Client: The site on this late competence development ComFB family protein from Thermithiobacillus mixes greasy side chains with charged and polar ones, across helices and loops. How can a nanobody cover the first kind without leaving the others short of partners?

The target is: MEFENVHNYFEHLVFNQVRKQLQDVSQDFCEDVACVALNSLPPRYVRQSVDLLFYMSIEESKEMEGRVEAAVTQAIEYVSTRMRDREGI

The starting nanobody is: QVQLVESGGGLVQAGGSLRLSCAASGRTLSKYLIGWFRQAPGKEREFVAAIIWSDGTTYYADSVKGRFTISRDNAKNTVYLQMNSLKPEDTAVYYCAALEGGYGSIYRAFDWTYWGQGTQVTVSS

The predicted pose of the binder on its target:
Amino acid sequence: MEFENVHNYFEHLVFNQVRKQLQDVSQDFCEDVACVALNSLPPRYVRQSVDLLFYMSIEESKEMEGRVEAAVTQAIEYVSTRMRDREGI
Amino acid sequence: QVQLVESGGGLVQAGGSLRLSCAASGRTLSKYLIGWFRQAPGKEREFVAAIIWSDGTTYYADSVKGRFTISRDNAKNTVYLQMNSLKPEDTAVYYCAALEGGYGSIYRAFDWTYWGQGTQVTVSS
């Protein structure tokens, strides 16, 4: 039994937003940011299926984009601060 | 896990035609919409057209209806955008994208999961 079609709704949205906000940084930093951002968002799991293509209004999509963008921005600040503290800066 | 590679962009006179191709690889495409967005300088990515891979249902932005046709070739895992009656306003970088079935708006770039690198289309007057 495989669960390839069950995933977190925010996962790829966060990944795309991390790529948009961060360039020329380490893979480890990006992964830490993605984890922090995902953990700050409410759990939302979906089954991938075109038969269940749920329409989201443009207004709802814009609100969701704002939430993901803010989560990633805040995660960058958090991870950056934690790395500086860990390095004794 | 879907990789998308666009081709077919270039320079064309107004009134002319181009056909863009988007070669998809990776996972089985039956659970995806494949589509095209475009981005003119200083503007946001704008929806152009999409096709549901499994049944061939198509969607078009009002600005391109009647001029552009999206199609797919199952054997080649390729989506085409036939662009006819091109106008200078169609000048943009055209991106192929994939949307996982589930939640989202097909009309907003934010909701689309995988993206190609883009191909430039320039329509001279």
């Amino acid at each position: 039994m495989e669960f390839e079609n069950v995933h977190n709704y925010f996962e790829h949205l966060v990944f795309n937003q991390v790529r948009k906000q961060l360039q020329d940084v380490s893979q480890d930093f990006c992964e830490d940011v993605a984890c922090v951002a995902l953990n700050s968002l409410p759990p939302r799991y979906v089954r991938q299926s075109v038969d269940l293509l749920f329409y989201m209004s443009i207004e709802e999509s814009k609100e969701m984009e704002g939430r993901v963008e803010a989560a990633v921005t805040q995660a960058i600040e958090y991870v950056s601060t934690r790395m500086r503290d860990r390095e004794g800066i | 896990q879907v990789q998308l590679v666009e081709s077919g962009g270039g320079l064309v006179q107004a009134g002319g035609s181009l056909r863009l191709s988007c070669a998809a690889s990776g996972r089985t495409l039956s659970k995806y919409l494949i589509g095209w967005f475009r981005q003119a300088p200083g503007k946001e990515r704008e929806f152009v057209a999409a096709i549901i891979w499994s049944d061939g249902t198509t969607y078009y932005a009002d600005s391109v209806k009647g001029r552009f046709t999206i199609s797919r070739d199952n054997a080649k895992n390729t989506v085409y955008l036939q662009m006819n009656s091109l106008k200078p306003e169609d000048t943009a970088v055209y991106y192929c994208a994939a949307l996982e079935g589930g939640y989202g708006s097909i009309y907003r770039a934010f909701d689309w999961t995988y993206w190609g690198q883009g191909t430039q289309v320039t329509v001279s007057s």

Consultant: It has to match both shape and chemistry. All structures and binding changes here are computed, not measured. Numbering runs sequentially along each chain, with no antibody scheme.

Client: Does binding get worse or better with L33V?

Consultant: Most likely neither: predicted binding is about the same, so the starting design stays. In binder CDR1, leucine and valine both rest against target L53. The shorter hydrophobic side chain seems to suffice without adding anything.

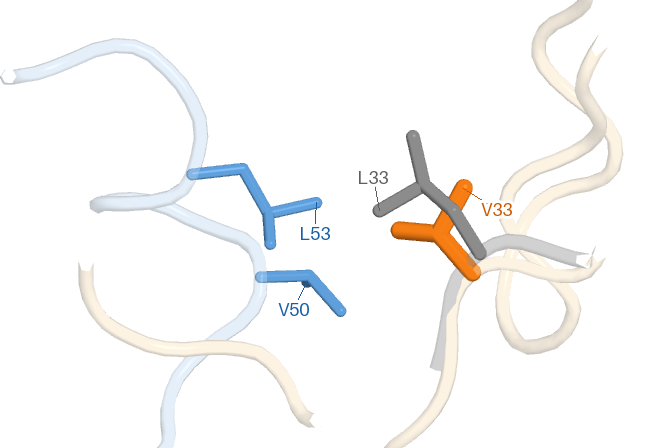
L33V is shown with target V50 and L53, with the old side chain gray, the new one orange and target residues blue. Throughout, dashed lines are the polar contacts of just the one model drawn; a bond that most other predictions lack is treated as absent in the text.

Client: Is E100R harmful or helpful to the complex?

Consultant: Helpful, by prediction, and this becomes the best design so far. The CDR3 glutamate hydrogen-bonds to target H7 and lies against target Q48. Arginine leans on both without that bond, and binder K31 loses its hydrogen bond to target N5. These contacts don't readily explain the gain.

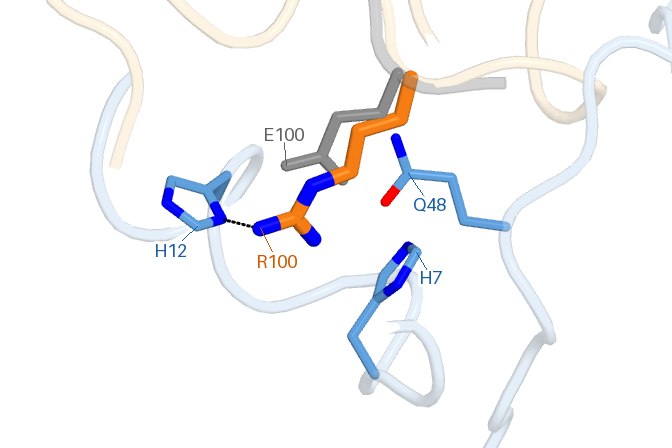
E100R is shown with target H7, H12 and Q48.

Client: Would G102L disrupt binding?

Consultant: Yes, modelled binding weakens, so this variant is set aside. The CDR3 glycine makes a backbone-to-backbone hydrogen bond with target S49. Leucine contacts target V46 instead, and binder Y32 comes away from target Q48. In this background, the loop may be unable to house the bulk while keeping its backbone pairing.

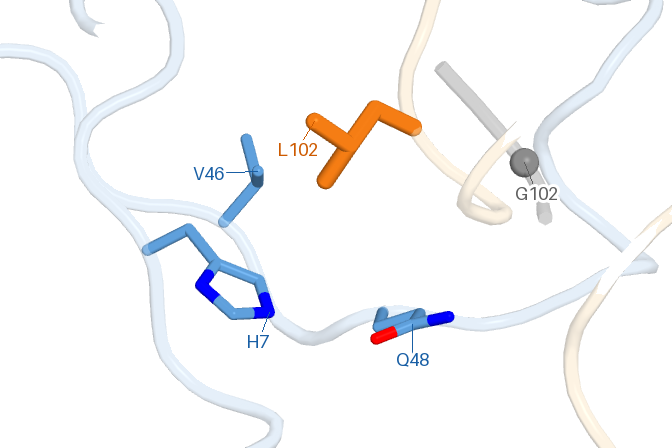
G102L is shown with target H7, V46 and Q48, with the old binder laid onto the new pose.

Client: How would you describe the impact of Y32T/G102L?

Consultant: Strongly negative, in the prediction. Beforehand, binder Y32 in CDR1 touches target Q48 and binder G102 pairs with target S49. The variant has no reliable docking arrangement, so its contacts can't be read. It fares worse than G102L alone, suggesting that losing the tyrosine adds a cost.

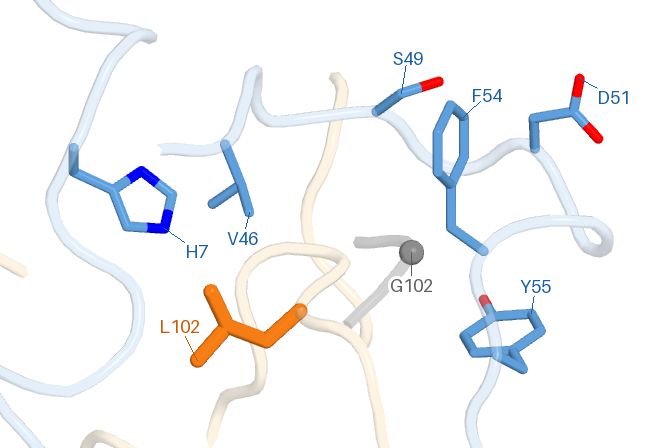
G102L is shown with target V46, S49 and Y55, with the variant laid onto the earlier design's pose.

Client: Relative to the best design so far, is S54R/G101L a tighter or a looser binder?

Consultant: Much looser, as computed. Binder S54 in CDR2 only grazes target V50, while G101 in CDR3 bonds backbone to backbone with target S49. The variant can't be placed with confidence. Crowding at the glycine is plausible, but the two substitutions can't be judged separately.

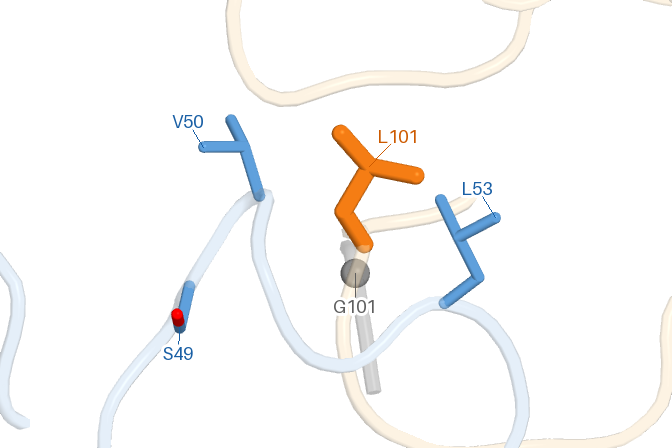
G101L is shown with target S49, V50 and L53.

Client: Does binding get worse or better with R108L?

Consultant: Far worse, the prediction says. This CDR3 arginine lies along a target helix, touching I58, S61 and K62, hydrogen-bonding to S61 and forming a salt bridge with E65. With leucine, no dependable pose emerges. A purely hydrophobic side chain probably can't replace those polar links.

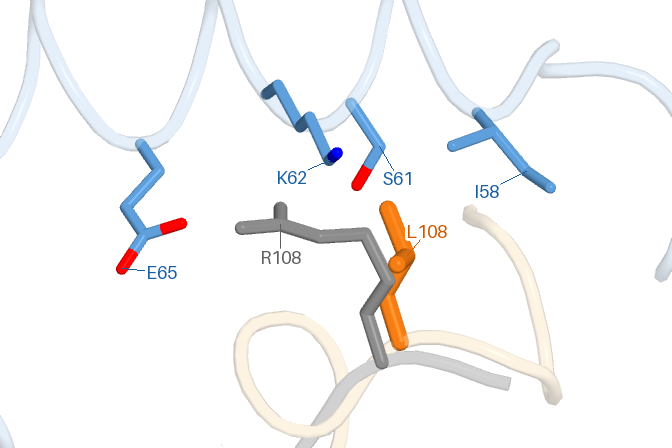
R108L is shown with target I58, S61, K62 and E65.

Client: Is S105N harmful or helpful?

Consultant: It is predicted to help, and joins E100R in the best design so far. At this CDR3 position, serine and asparagine both merely brush target M56, S57, I58 and S61. The amide offers more hydrogen-bonding options, but this variant's contacts show no clear cause.

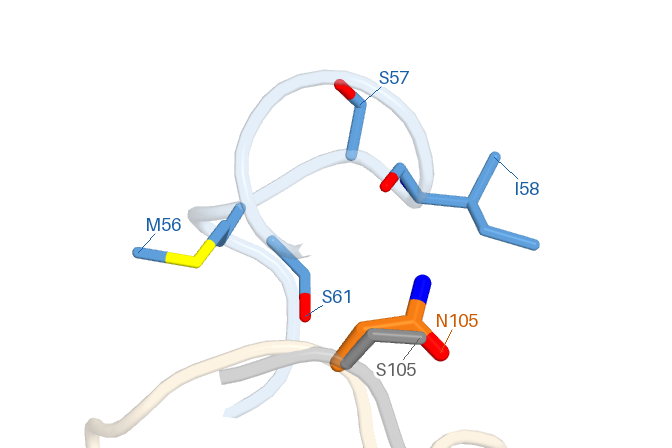
S105N is shown with target M56, S57, I58 and S61.

Client: Would L99A/G102L disrupt binding?

Consultant: No, it enhances predicted binding, and both CDR3 substitutions are carried forward. Binder position 99 has no lasting target contact before or after. Binder L102 keeps the glycine's backbone bond to target S49 and adds contact with target L53, which binder Y59 now reaches too. Binder R100 leaves target H7 for a salt bridge with target E4, while binder K31 lets go of target Q48.

A smaller residue at 99 may give the loop room for leucine. However, S105N has also arrived since G102L was tried alone, so L99A can't be given the credit.

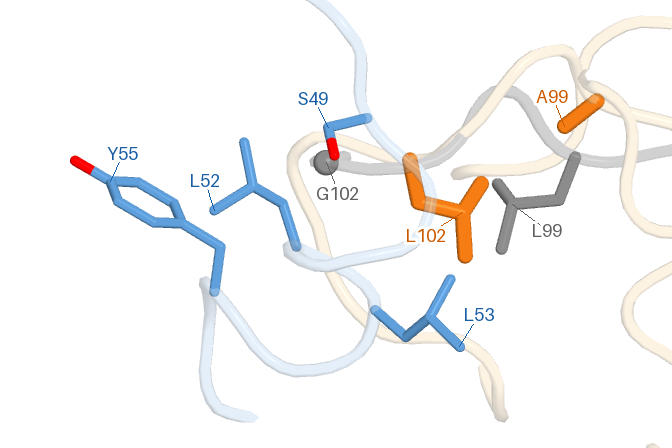
L99A/G102L is shown with target S49, L52, L53 and Y55.

Client: What is the impact of R108N?

Consultant: Negative, as modelled. Asparagine keeps contact with target I58 and hydrogen-bonds to target S61 and E65, but loses the arginine's salt bridge and its packing against target K62. Binder E44 picks up a salt bridge with that lysine, and binder N105 settles against target S57 and I58. Apparently these gains don't repay the loss of a long, charged side chain.

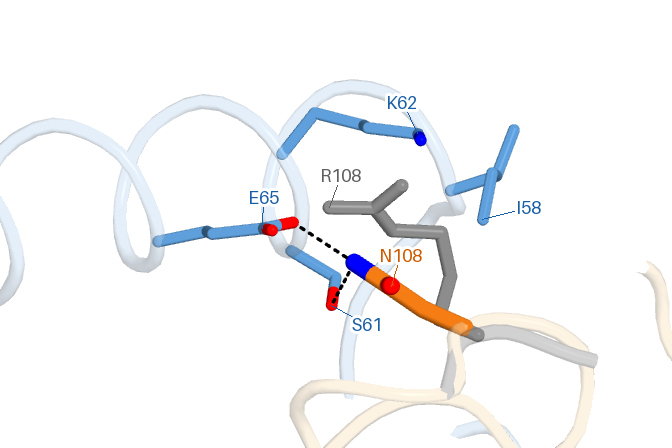
R108N is shown with target I58, S61, K62 and E65.

Client: Is Y32S/R108N tighter or looser than the best design so far?

Consultant: Far looser, by prediction. Binder N108 again trades the salt bridge for a hydrogen bond. Binder Y32 has no persistent target contact at this stage, and serine only skims target Q48 and V50, yet binder R100 shifts from target E4 to Q48. Since R108N alone costs less, the tyrosine may support the interface indirectly, perhaps by positioning CDR3.

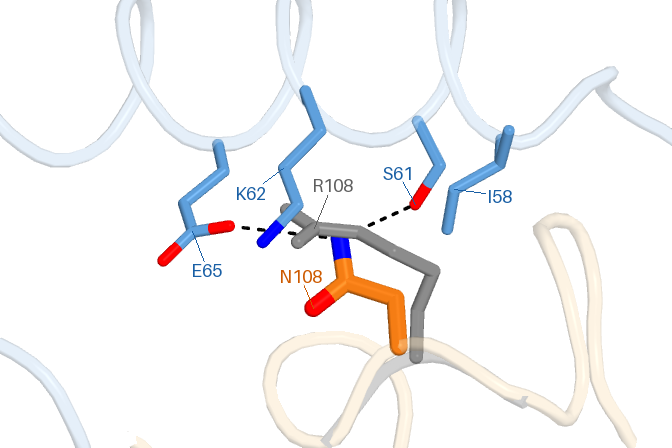
R108N, from Y32S/R108N, is shown with target I58, S61, K62 and E65.

Client: Does R108S make binding worse or better?

Consultant: Worse, in the model. Of the arginine's contacts, serine keeps only a hydrogen bond to target S61, presumably being too short for the rest. The salt bridge between binder E44 and target K62 reappears, but doesn't seem to compensate.

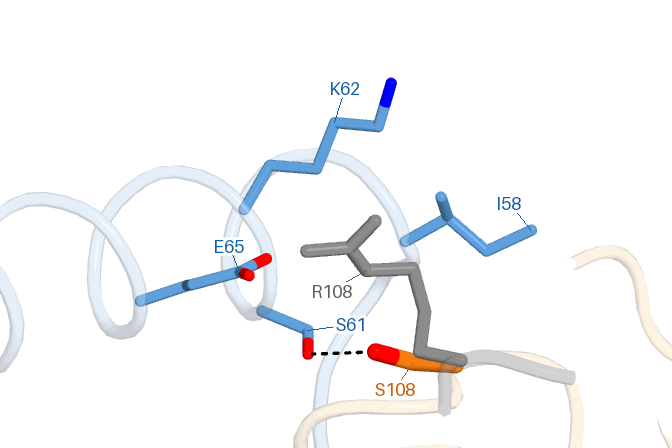
R108S is shown with target I58, S61, K62 and E65.

Client: Is R100E/R108N harmful or helpful?

Consultant: Very harmful, as computed. Binder R100 has a salt bridge with target E4 and a hydrogen bond to target N5, whereas glutamate scarcely meets target N5 and Q48. Binder N108 stays against the helix but lacks the salt bridge to target E65. The drop exceeds that of R108N alone, which suggests that a negative charge is a poor partner near target E4.

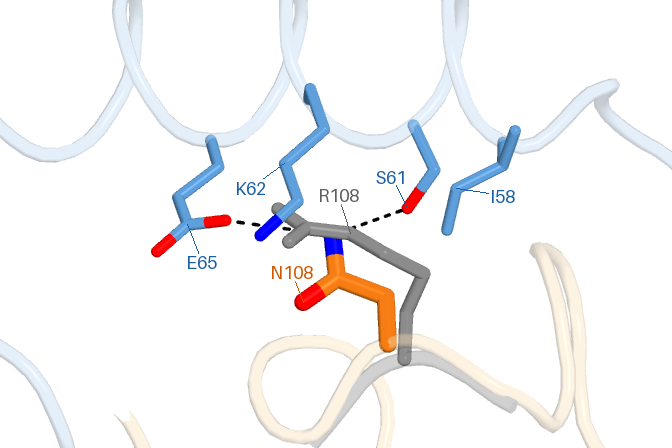
R108N, from R100E/R108N, is shown with target I58, S61, K62 and E65.

Client: Would N105L disrupt binding?

Consultant: Yes, severe disruption is predicted. In the best design so far, binder N105 hydrogen-bonds to the backbone of target M56. Leucine's side chain can't do that, and the variant has no trustworthy pose. This spot appears to prefer a compact polar residue.

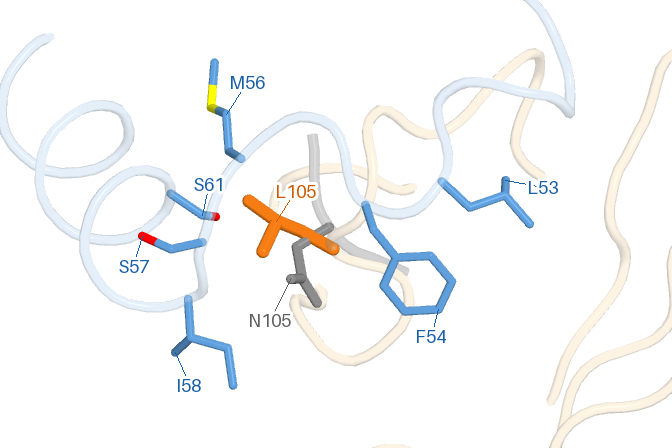
N105L is shown with target M56, S57, I58 and S61, with the variant laid onto the earlier design's pose.

Client: How would you describe the impact of D111T?

Consultant: Strongly negative, by prediction. The CDR3 aspartate hydrogen-bonds to target S61, while threonine only grazes target L13 and S61. Binder R108 also loses its bond to that serine and sits near the like charge of target K62, and the backbones of binder W112 and T113 lose their bonds to target N16. The aspartate probably holds this whole stretch in register.

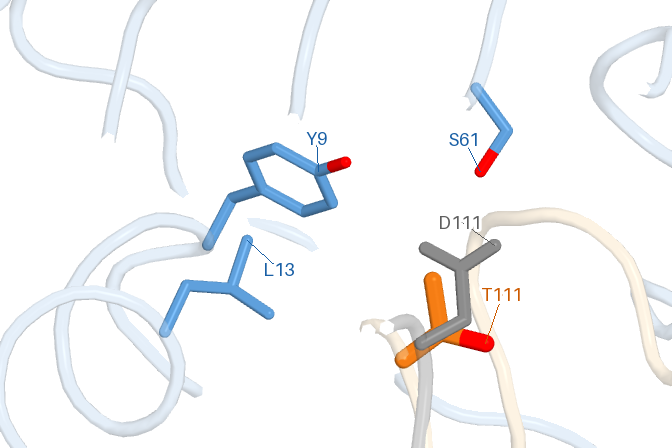
D111T is shown with target Y9, L13 and S61.

Client: Is R100E/D111T a tighter or a looser binder?

Consultant: It is expected to be much looser than the best design so far. Binder E100 rests on target Q48, giving up the arginine's links to target E4 and N5. Binder positions 111 and 108 lose their hydrogen bonds to target S61, and binder W112 its bond to target N16. D111T is already very damaging alone, so the share due to R100E is unclear.

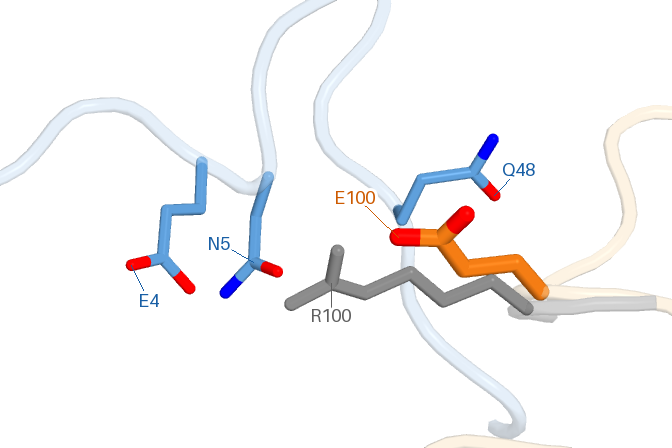
R100E is shown with target E4, N5 and Q48.

Client: Does binding get worse or better with G104D?

Consultant: Far worse, as modelled. This CDR3 glycine pairs its backbone with those of target Y55 and M56, and with aspartate no convincing placement is found. Such a close approach likely leaves little room for a side chain, especially a charged one.

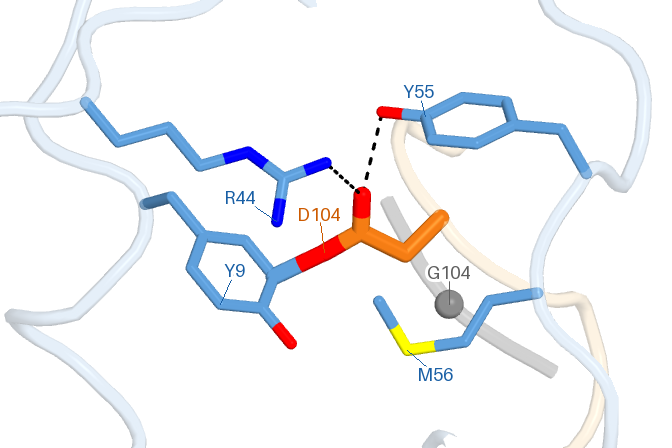
G104D is shown with target Y9, R44, Y55 and M56.

Client: Which design is best overall?

Consultant: The one carrying L99A/E100R/G102L/S105N. It is predicted to bind far better than the start, with moderate confidence in the modelled interface.

Its sequence is: QVQLVESGGGLVQAGGSLRLSCAASGRTLSKYLIGWFRQAPGKEREFVAAIIWSDGTTYYADSVKGRFTISRDNAKNTVYLQMNSLKPEDTAVYYCAAARGLYGNIYRAFDWTYWGQGTQVTVSS

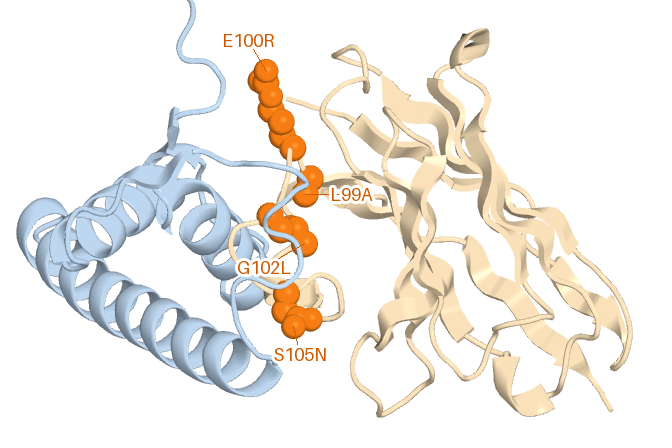
The whole final complex is shown with the target pale blue, the binder pale orange and the L99A/E100R/G102L/S105N side chains as orange spheres.

Client: So what does this target want from a binder?

Consultant: The predictions favor an interface carried mainly by CDR3, with arginines at binder 100 and 108 reaching target E4 and E65. Between them, binder L102, G104 and I106 pair with the target loop's backbone, helped by the polar side chain of N105. Binder D111 bonds to target S61, and the backbone of binder W112 and T113 to target N16.

They also favor hydrophobic and aromatic cover: binder L33, I52, Y59, L102 and I106 around target L53, binder Y103 against target Y9, V46, L52 and Y55, and binder F110 against target L13, M64 and V68. Several of these positions are never varied, so their role rests on modelled contacts alone.

They disfavor shorter, neutral residues at binder 108, glutamate at 100, aspartate at 104, leucine at 105 and threonine at 111, and probably small replacements for Y32. Leucine at 102 is favored only alongside A99 and N105, so judge a bulky substitution together with the loop that has to hold it.